The target is a TIGR04540 family protein from Clostridium.

Target sequence: MNNYILYPKSVVQLADEIKKLCDNYWQNNISADEVKKYIEIWARDTEFLFYNNEVKEESLNKSIKKIIGKKRINLIFTLLKK

Starting nanobody sequence: QVQLVESGGGLVQAGGSLRLSCAASGSSSSFAPMGWYRQAPGKQRDFLAVIGSYGLAEYADSVKGRFTISRDNAKNTAYLQMNSLKVEDTAVYYCAAQLRGKPFQYYWGQGTQVTVSS

Predicted starting complex, target first:
Amino acid sequence: MNNYILYPKSVVQLADEIKKLCDNYWQNNISADEVKKYIEIWARDTEFLFYNNEVKEESLNKSIKKIIGKKRINLIFTLLKK
Amino acid sequence: QVQLVESGGGLVQAGGSLRLSCAASGSSSSFAPMGWYRQAPGKQRDFLAVIGSYGLAEYADSVKGRFTISRDNAKNTAYLQMNSLKVEDTAVYYCAAQLRGKPFQYYWGQGTQVTVSS
Repeated sequence: MNNYILYPKSVVQLADEIKKLCDNYWQNNISADEVKKYIEIWARDTEFLFYNNEVKEESLNKSIKKIIGKKRINLIFTLLKK
Repeated sequence: QVQLVESGGGLVQAGGSLRLSCAASGSSSSFAPMGWYRQAPGKQRDFLAVIGSYGLAEYADSVKGRFTISRDNAKNTAYLQMNSLKVEDTAVYYCAAQLRGKPFQYYWGQGTQVTVSS
């Protein structure tokens, strides 16, 4: 399960990877820890994901929010809490 | 003010190895992903490898298994170990890096020539 682009070059490319990550979680293909790991990698090394590097919903890139949708946003922040 | 300087290029026989270095300077800020690209005459610049701040690497399929990227964050330096070199690896090799906090701003070195002879 290393089929994710670790260093996406565009907002759309990252959003598509996040969708794939969330969908794989719902399909029971990856663990909650794997989801958290990839989100943390992107948050640290992909500067356009979170405004001011603040890992919270209100700081999430607006175009990414729009592409991935509310259900995936809710999943991500539920998993990041524990 | 950011500068990337590549070194380690040269002439090598097919089957040989070279190690390239890319030293980044000009800011106290951390660098986010650092990567290597190459361009042969008359061709587009090709992605080779990239490594992020956690040390996780990605490779182009054409070099996977032969090339290894690494980085020394304390020195702001990335390395490309190239093994089992082929004539088709002949190119100018470029380092690229992104400064943390500056999305979509990439810095490029001037390149170092690698020539693989048969």

All structures and effects on binding described here are computed by a model, not measured.

Q: In the starting nanobody, the first reference, A32 in CDR1 grazes target D45, while S53 in CDR2 hydrogen-bonds to target R44 and D45. How does the double mutant A32G, S53I compare?

A: It is predicted to bind more tightly and becomes the reference. Neither new residue keeps a steady target contact. Binder F104 gains packing against target K9 and S10, while binder P33, Y54 and E58 lose packing against target D45, I41 and Y7, respectively. The nanobody may be settling into a better position, though neither substitution can be credited alone.

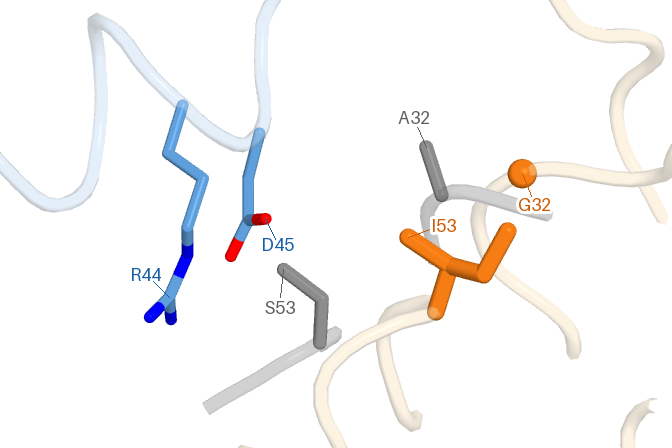
A32G and S53I near target R44 and D45, with old side chains in gray, new ones in orange and target residues in blue. These views use one predicted model apiece and draw its polar contacts as dashes; the description keeps to bonds found in a majority of the models.

Q: Binder G101, in CDR3, makes a backbone hydrogen bond to target E47. What does G101T do?

A: This mutant comes out ahead in the prediction and is carried forward. T101 only brushes target E47, but binder P33 and I53 now pack against target D45, and I53 adds a backbone hydrogen bond to it. Threonine is less flexible than glycine, so it may steady CDR3 in a way that helps the neighboring loops engage.

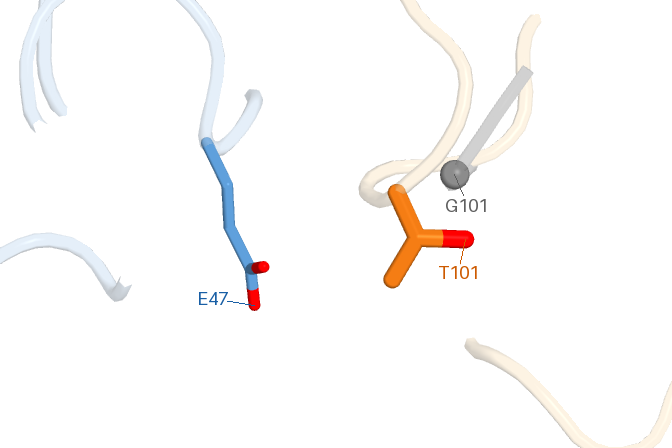
G101T beside target E47.

Q: Binder Y54, in CDR2, lies against target R44. How does Y54V fare?

A: It ranks far lower, so Y54 stays. Valine still touches target R44, but binder I53 and L56 lose their packing against target D45 and L6, respectively. New contacts from binder E58 to target Y7 and binder R100 to target T46 do not compensate. The tyrosine ring probably offers arginine a broad surface and helps seat CDR2.

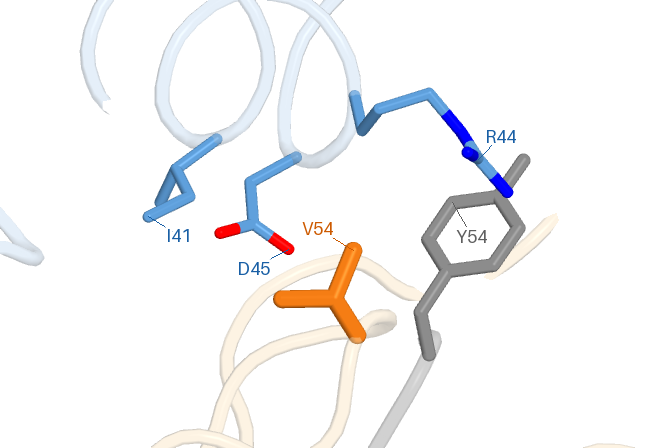
Y54V with target I41, R44 and D45.

Q: Binder S28, in CDR1, has no lasting contact with the target. What is the effect of S28I?

A: The prediction is essentially unchanged, and the reference keeps serine. Isoleucine finds no steady partner either, which suggests that this position is too far from the target for extra hydrophobic surface to matter.

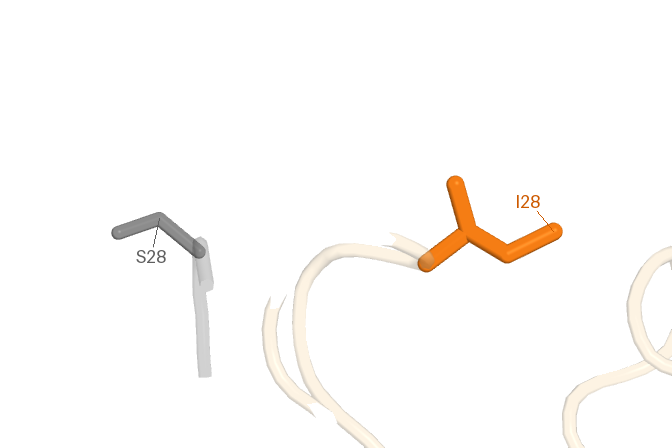
S28I, with the old binder laid onto the new pose and no target residue close enough to draw.

Q: In CDR2, binder G52 makes a backbone hydrogen bond to target Y7, and binder Y54 rests on target R44. What happens with G52L and Y54Q together?

A: The pair is strongly disfavored by the calculation and is dropped. The model cannot place this mutant reliably, so its contacts are unknown. Leucine may crowd a spot where glycine lets the backbone approach the target, and glutamine lacks the aromatic ring. Either or both could be responsible.

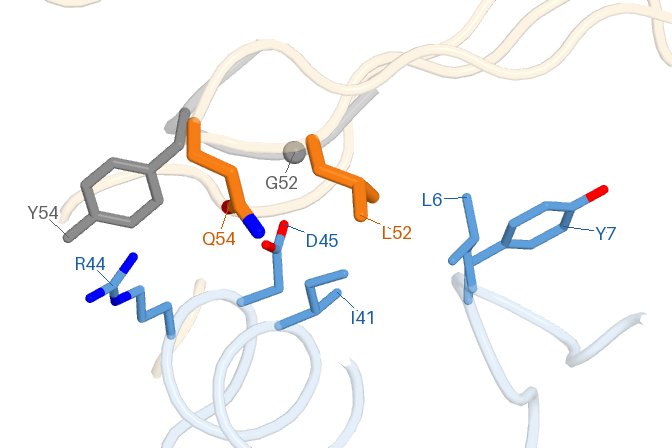
G52L and Y54Q with target L6, Y7, I41, R44 and D45.

Q: Binder V50, at the start of CDR2, packs against target Y7. How does V50P compare with the reference?

A: It is a poorer predicted binder and is not kept. Proline still packs against target Y7, so the contacts do not explain the loss. One possibility is that proline, with its constrained ring and missing backbone NH, strains the strand leading into the loop.

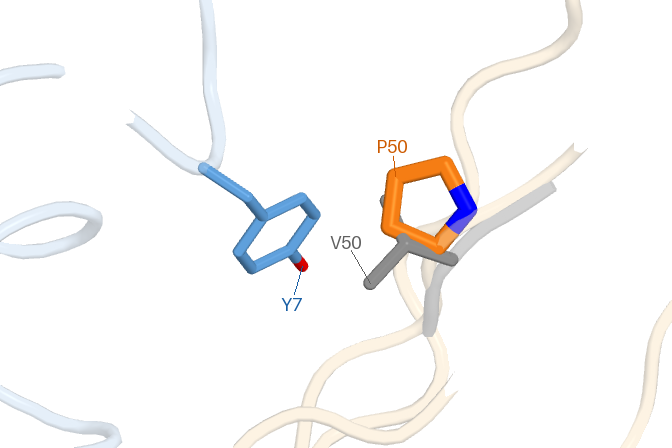
V50P beside target Y7.

Q: Binder S28 still makes no steady target contact. What does S28T do?

A: The mutant ranks about level with the reference, which stays as it is. Threonine adds a methyl group and keeps the hydroxyl, but it does not engage the target, consistent with a position outside the interface.

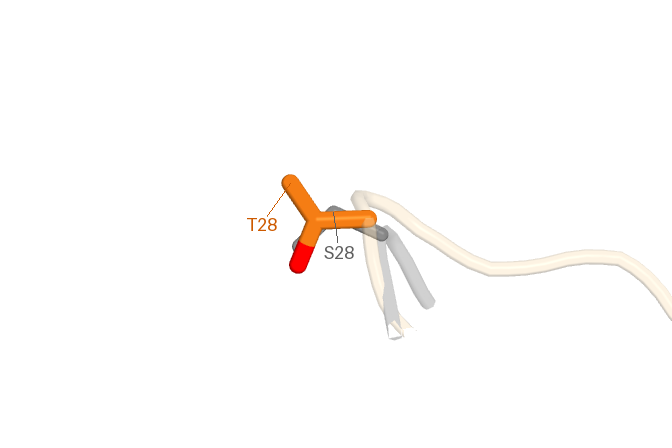
S28T, with no target residue near enough to show.

Q: Binder I53 packs against target D45 and makes a backbone hydrogen bond to it, while binder Y54 contacts target R44. How does the CDR2 pair I53Y, Y54W fare?

A: It is predicted to bind much more weakly and is set aside. Y53 keeps the backbone bond but loses the packing, and W54 still lies on target R44. Binder R100 also loses a hydrogen bond to target N53. Adjacent enlarged side chains may be too bulky here, although their separate effects are unknown.

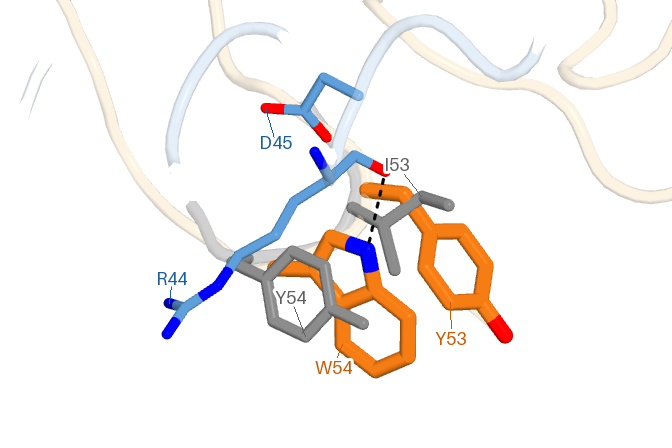
I53Y and Y54W with target R44 and D45.

Q: In CDR3, binder P103 packs against target T46 and F48, and binder F104 against target K9, S10, V11 and F48. What follows from P103S with F104M?

A: This mutant comes out far behind in the prediction, leaving the reference in place. S103 only skims target F48. M104 touches target P8, K9, S10 and F48 but no longer V11, and binder K102 gains packing against target Y51. Flexible methionine may fill this patch less well than a flat ring, but the serine could also contribute.

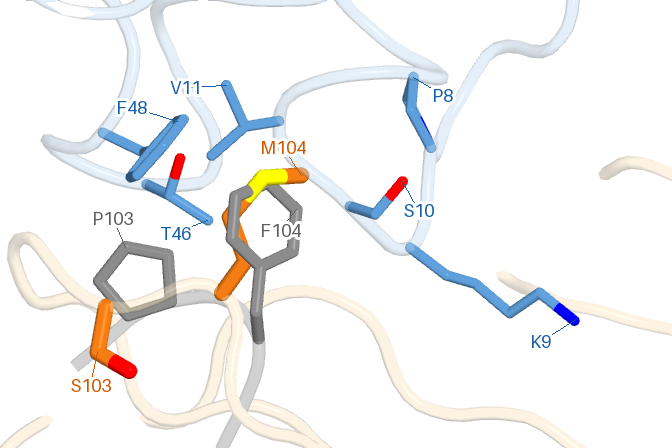
P103S and F104M with target P8, K9, S10, V11, T46 and F48.

Q: Binder L56, in CDR2, packs against target L6 and I41 and makes a backbone hydrogen bond to target Y7. What is predicted for L56G?

A: It is a much poorer predicted binder, with no dependable placement on the target, so L56 is retained. Glycine removes the side chain that covered a hydrophobic patch and also loosens the backbone. Both changes plausibly undermine the hold of CDR2.

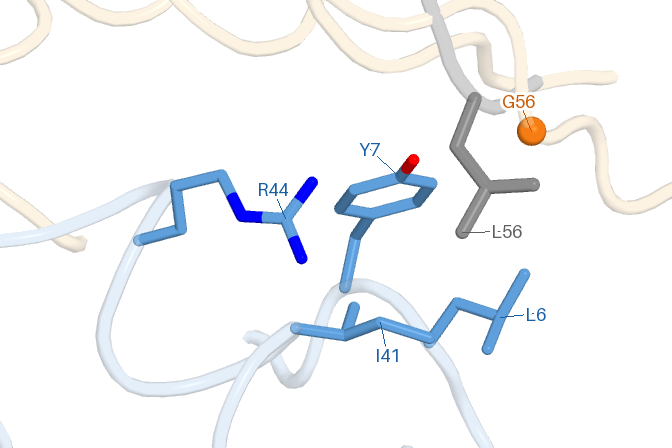
L56G with target L6, Y7, I41 and R44.

Q: Binder P103 sits against target T46 and F48, whereas binder Q105, also in CDR3, has no steady target contact. How do P103F and Q105K perform together?

A: The calculation favors the pair, and both enter the reference. F103 makes only glancing contact with target F48, and K105 has no steady partner, so direct contacts do not account for the gain. A change in loop shape or overall charge might, but the roles of the two substitutions cannot be separated.

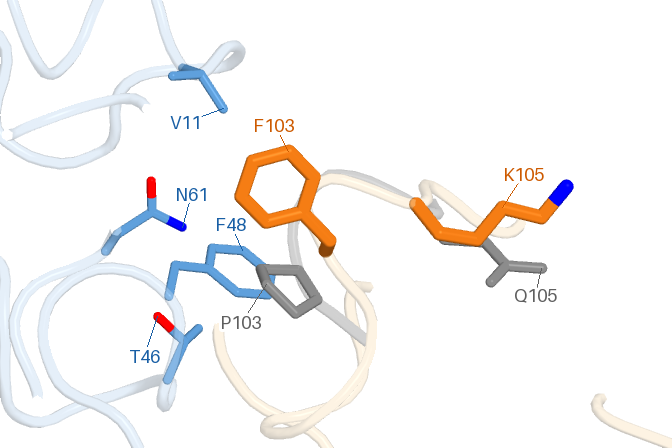
P103F and Q105K with target V11, T46, F48 and N61.

Q: In this reference, binder S28 in CDR1 remains without a steady target partner. What does S28I do in the new background?

A: Predicted binding again stays about the same, and the substitution is not adopted. I28 makes no lasting contact. Binder K102 picks up packing against target Y51, evidently without much net effect.

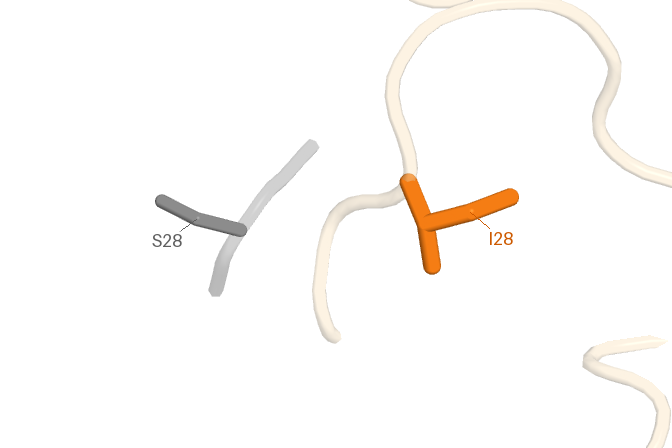
S28I in the new background, with the old binder laid onto the new pose and no target residue within drawing range.

Q: In CDR3, binder T101 lightly touches target E47 and F48, and binder F104 now packs against target K9, S10, V11, L14 and F48. How does T101V with F104Y compare?

A: It ranks far lower, and neither substitution is kept. V101 grazes target E47, while Y104 retains packing only against target F48. The added hydroxyl may fit poorly near the nonpolar target V11 and L14, displacing the ring. Since position 101 loses its own hydroxyl at the same time, the cause is not isolated.

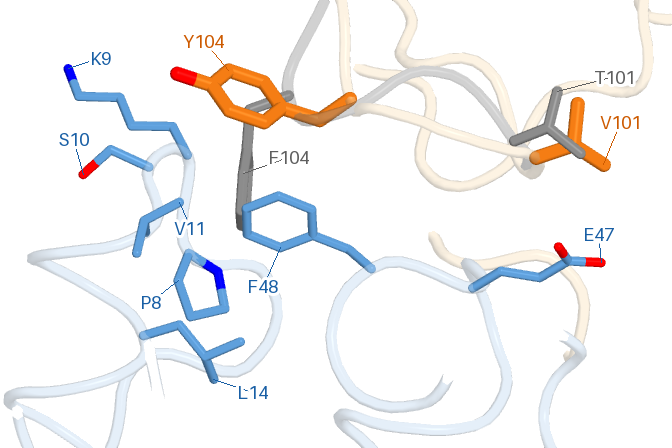
T101V and F104Y with target P8, K9, S10, V11, L14, E47 and F48.

Q: Binder V50, in CDR2, contacts target Y7. What is the effect of V50F?

A: The mutant is a better predicted binder and becomes the reference. F50 packs against target Y7, and binder E58 gains packing against target I5 and a hydrogen bond to the target Y7 backbone. A backbone bond with target E47 passes from binder R100 to T101, and R100 loses its bond to target N53. An aromatic ring probably covers the tyrosine better than valine or proline does.

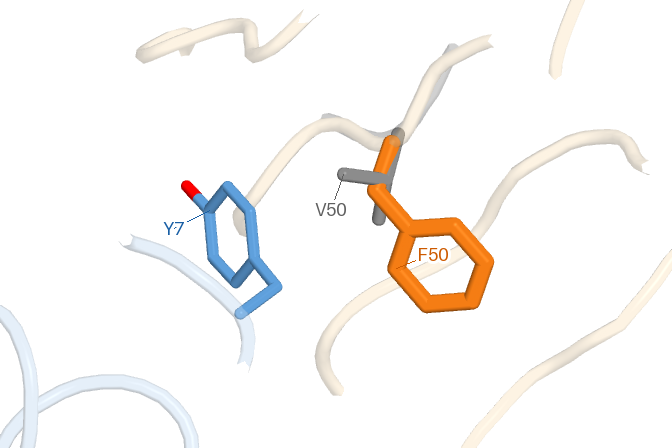
V50F beside target Y7.

Q: Binder E58, in CDR2, lies along target I5, L6 and Y7 and hydrogen-bonds to the backbone of the latter two. How does E58L fare?

A: It is strongly disfavored by the calculation, and E58 stays. No reliable bound arrangement emerges. A carboxylate can accept hydrogen bonds from backbone NH groups, whereas a leucine side chain cannot, so the substitution likely removes a polar anchor.

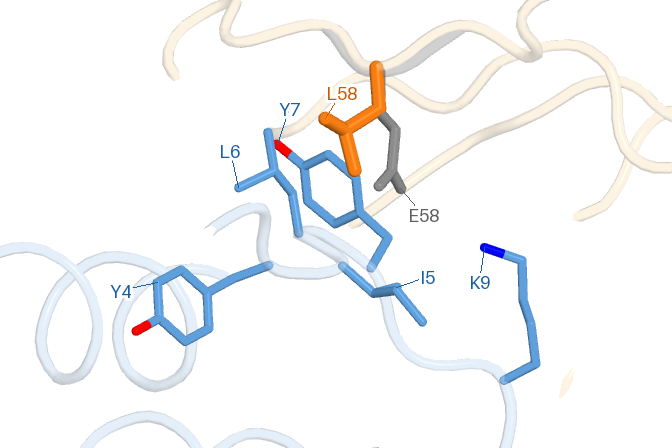
E58L, laid onto the earlier design's pose, with target Y4, I5, L6, Y7 and K9.

Q: Binder G32, in CDR1, makes only faint contact with target D45. What happens with G32P?

A: Predicted binding is much weaker, so glycine remains. The model does not settle on a trustworthy complex. With so little direct contact to lose, a likely explanation is that proline distorts CDR1, particularly next to binder P33, which itself touches the target.

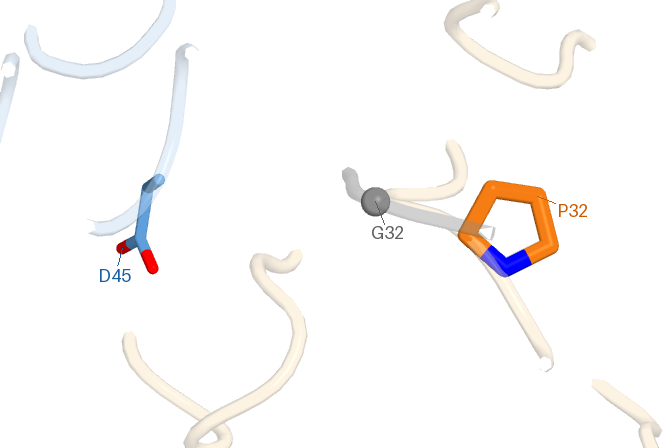
G32P near target D45.

Q: In CDR3, binder T101 forms backbone-to-backbone hydrogen bonds with target E47 and F48, and binder K102 rests on target Y51. How does T101H with K102T compare?

A: The pair comes out behind in the prediction and is not carried forward. H101 hydrogen-bonds to target E47 but loses the backbone pairing, and T102 merely brushes target F48. Binder Y37 gains a hydrogen bond to target K9, and binder R100 regains its bonds to target N53 and the E47 backbone. These apparently fail to offset the lost pairing, the lost packing on target Y51, or both.

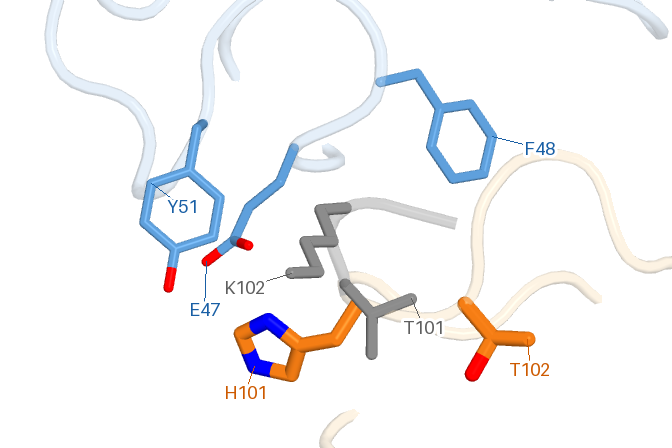
T101H and K102T with target E47, F48 and Y51.

Q: Binder L56, in CDR2, still covers target L6 and I41, with a backbone hydrogen bond to target Y7. What does L56M do?

A: It ranks far lower, and the reference keeps leucine. Methionine preserves those contacts, while binder R100 gains a backbone bond with target E47 and binder F104 gains packing against target P8. The contacts therefore leave the drop unexplained. Branched leucine may simply fit more snugly than the longer, more flexible methionine.

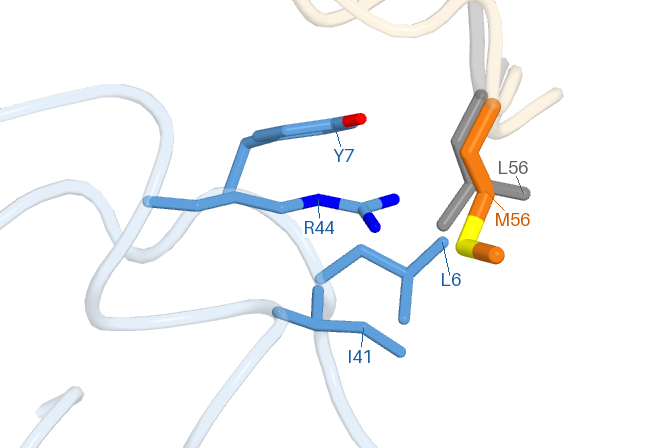
L56M with target L6, Y7, I41 and R44.

The best design overall carries A32G, V50F, S53I, G101T, P103F and Q105K. It is predicted to bind far more tightly than the starting nanobody, and its interface is modelled with confidence.

Final sequence: QVQLVESGGGLVQAGGSLRLSCAASGSSSSFGPMGWYRQAPGKQRDFLAFIGIYGLAEYADSVKGRFTISRDNAKNTAYLQMNSLKVEDTAVYYCAAQLRTKFFKYYWGQGTQVTVSS

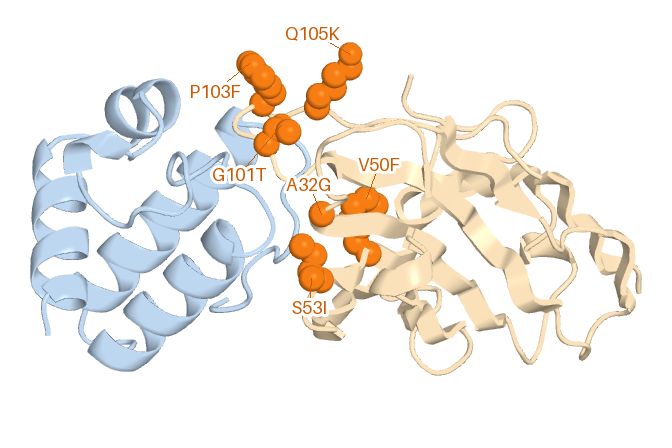
The final complex, with the target in pale blue, the binder in pale orange and side chains that differ from the start as orange spheres.

Against this target, the predictions favor a closely fitted CDR2. That means an aromatic ring at binder position 50 against target Y7, leucine at 56 against target L6 and I41, and glutamate at 58 to bond with the target backbone. They also favor tyrosine at binder position 54 against target R44. The best design keeps binder G52 beside target Y7 and places binder I53 on target D45, though neither position is tested alone.

In CDR3, the predictions favor threonine at binder position 101, whose backbone pairs with target E47 and F48. Double mutants suggest keeping binder K102 against target Y51 and binder F104 against target K9, S10, V11 and F48. Binder F103 and K105 are favored as a pair despite little direct contact, while the substitutions at binder position 28 make no appreciable difference.

The calculations argue against proline at binder positions 32 and 50, a small side chain at 54, combined extra bulk at 53 and 54, and a nonpolar replacement for E58. Even conservative substitutions call for care at binder L56 and probably F104, where the predicted fit seems to depend on shape as well as hydrophobicity.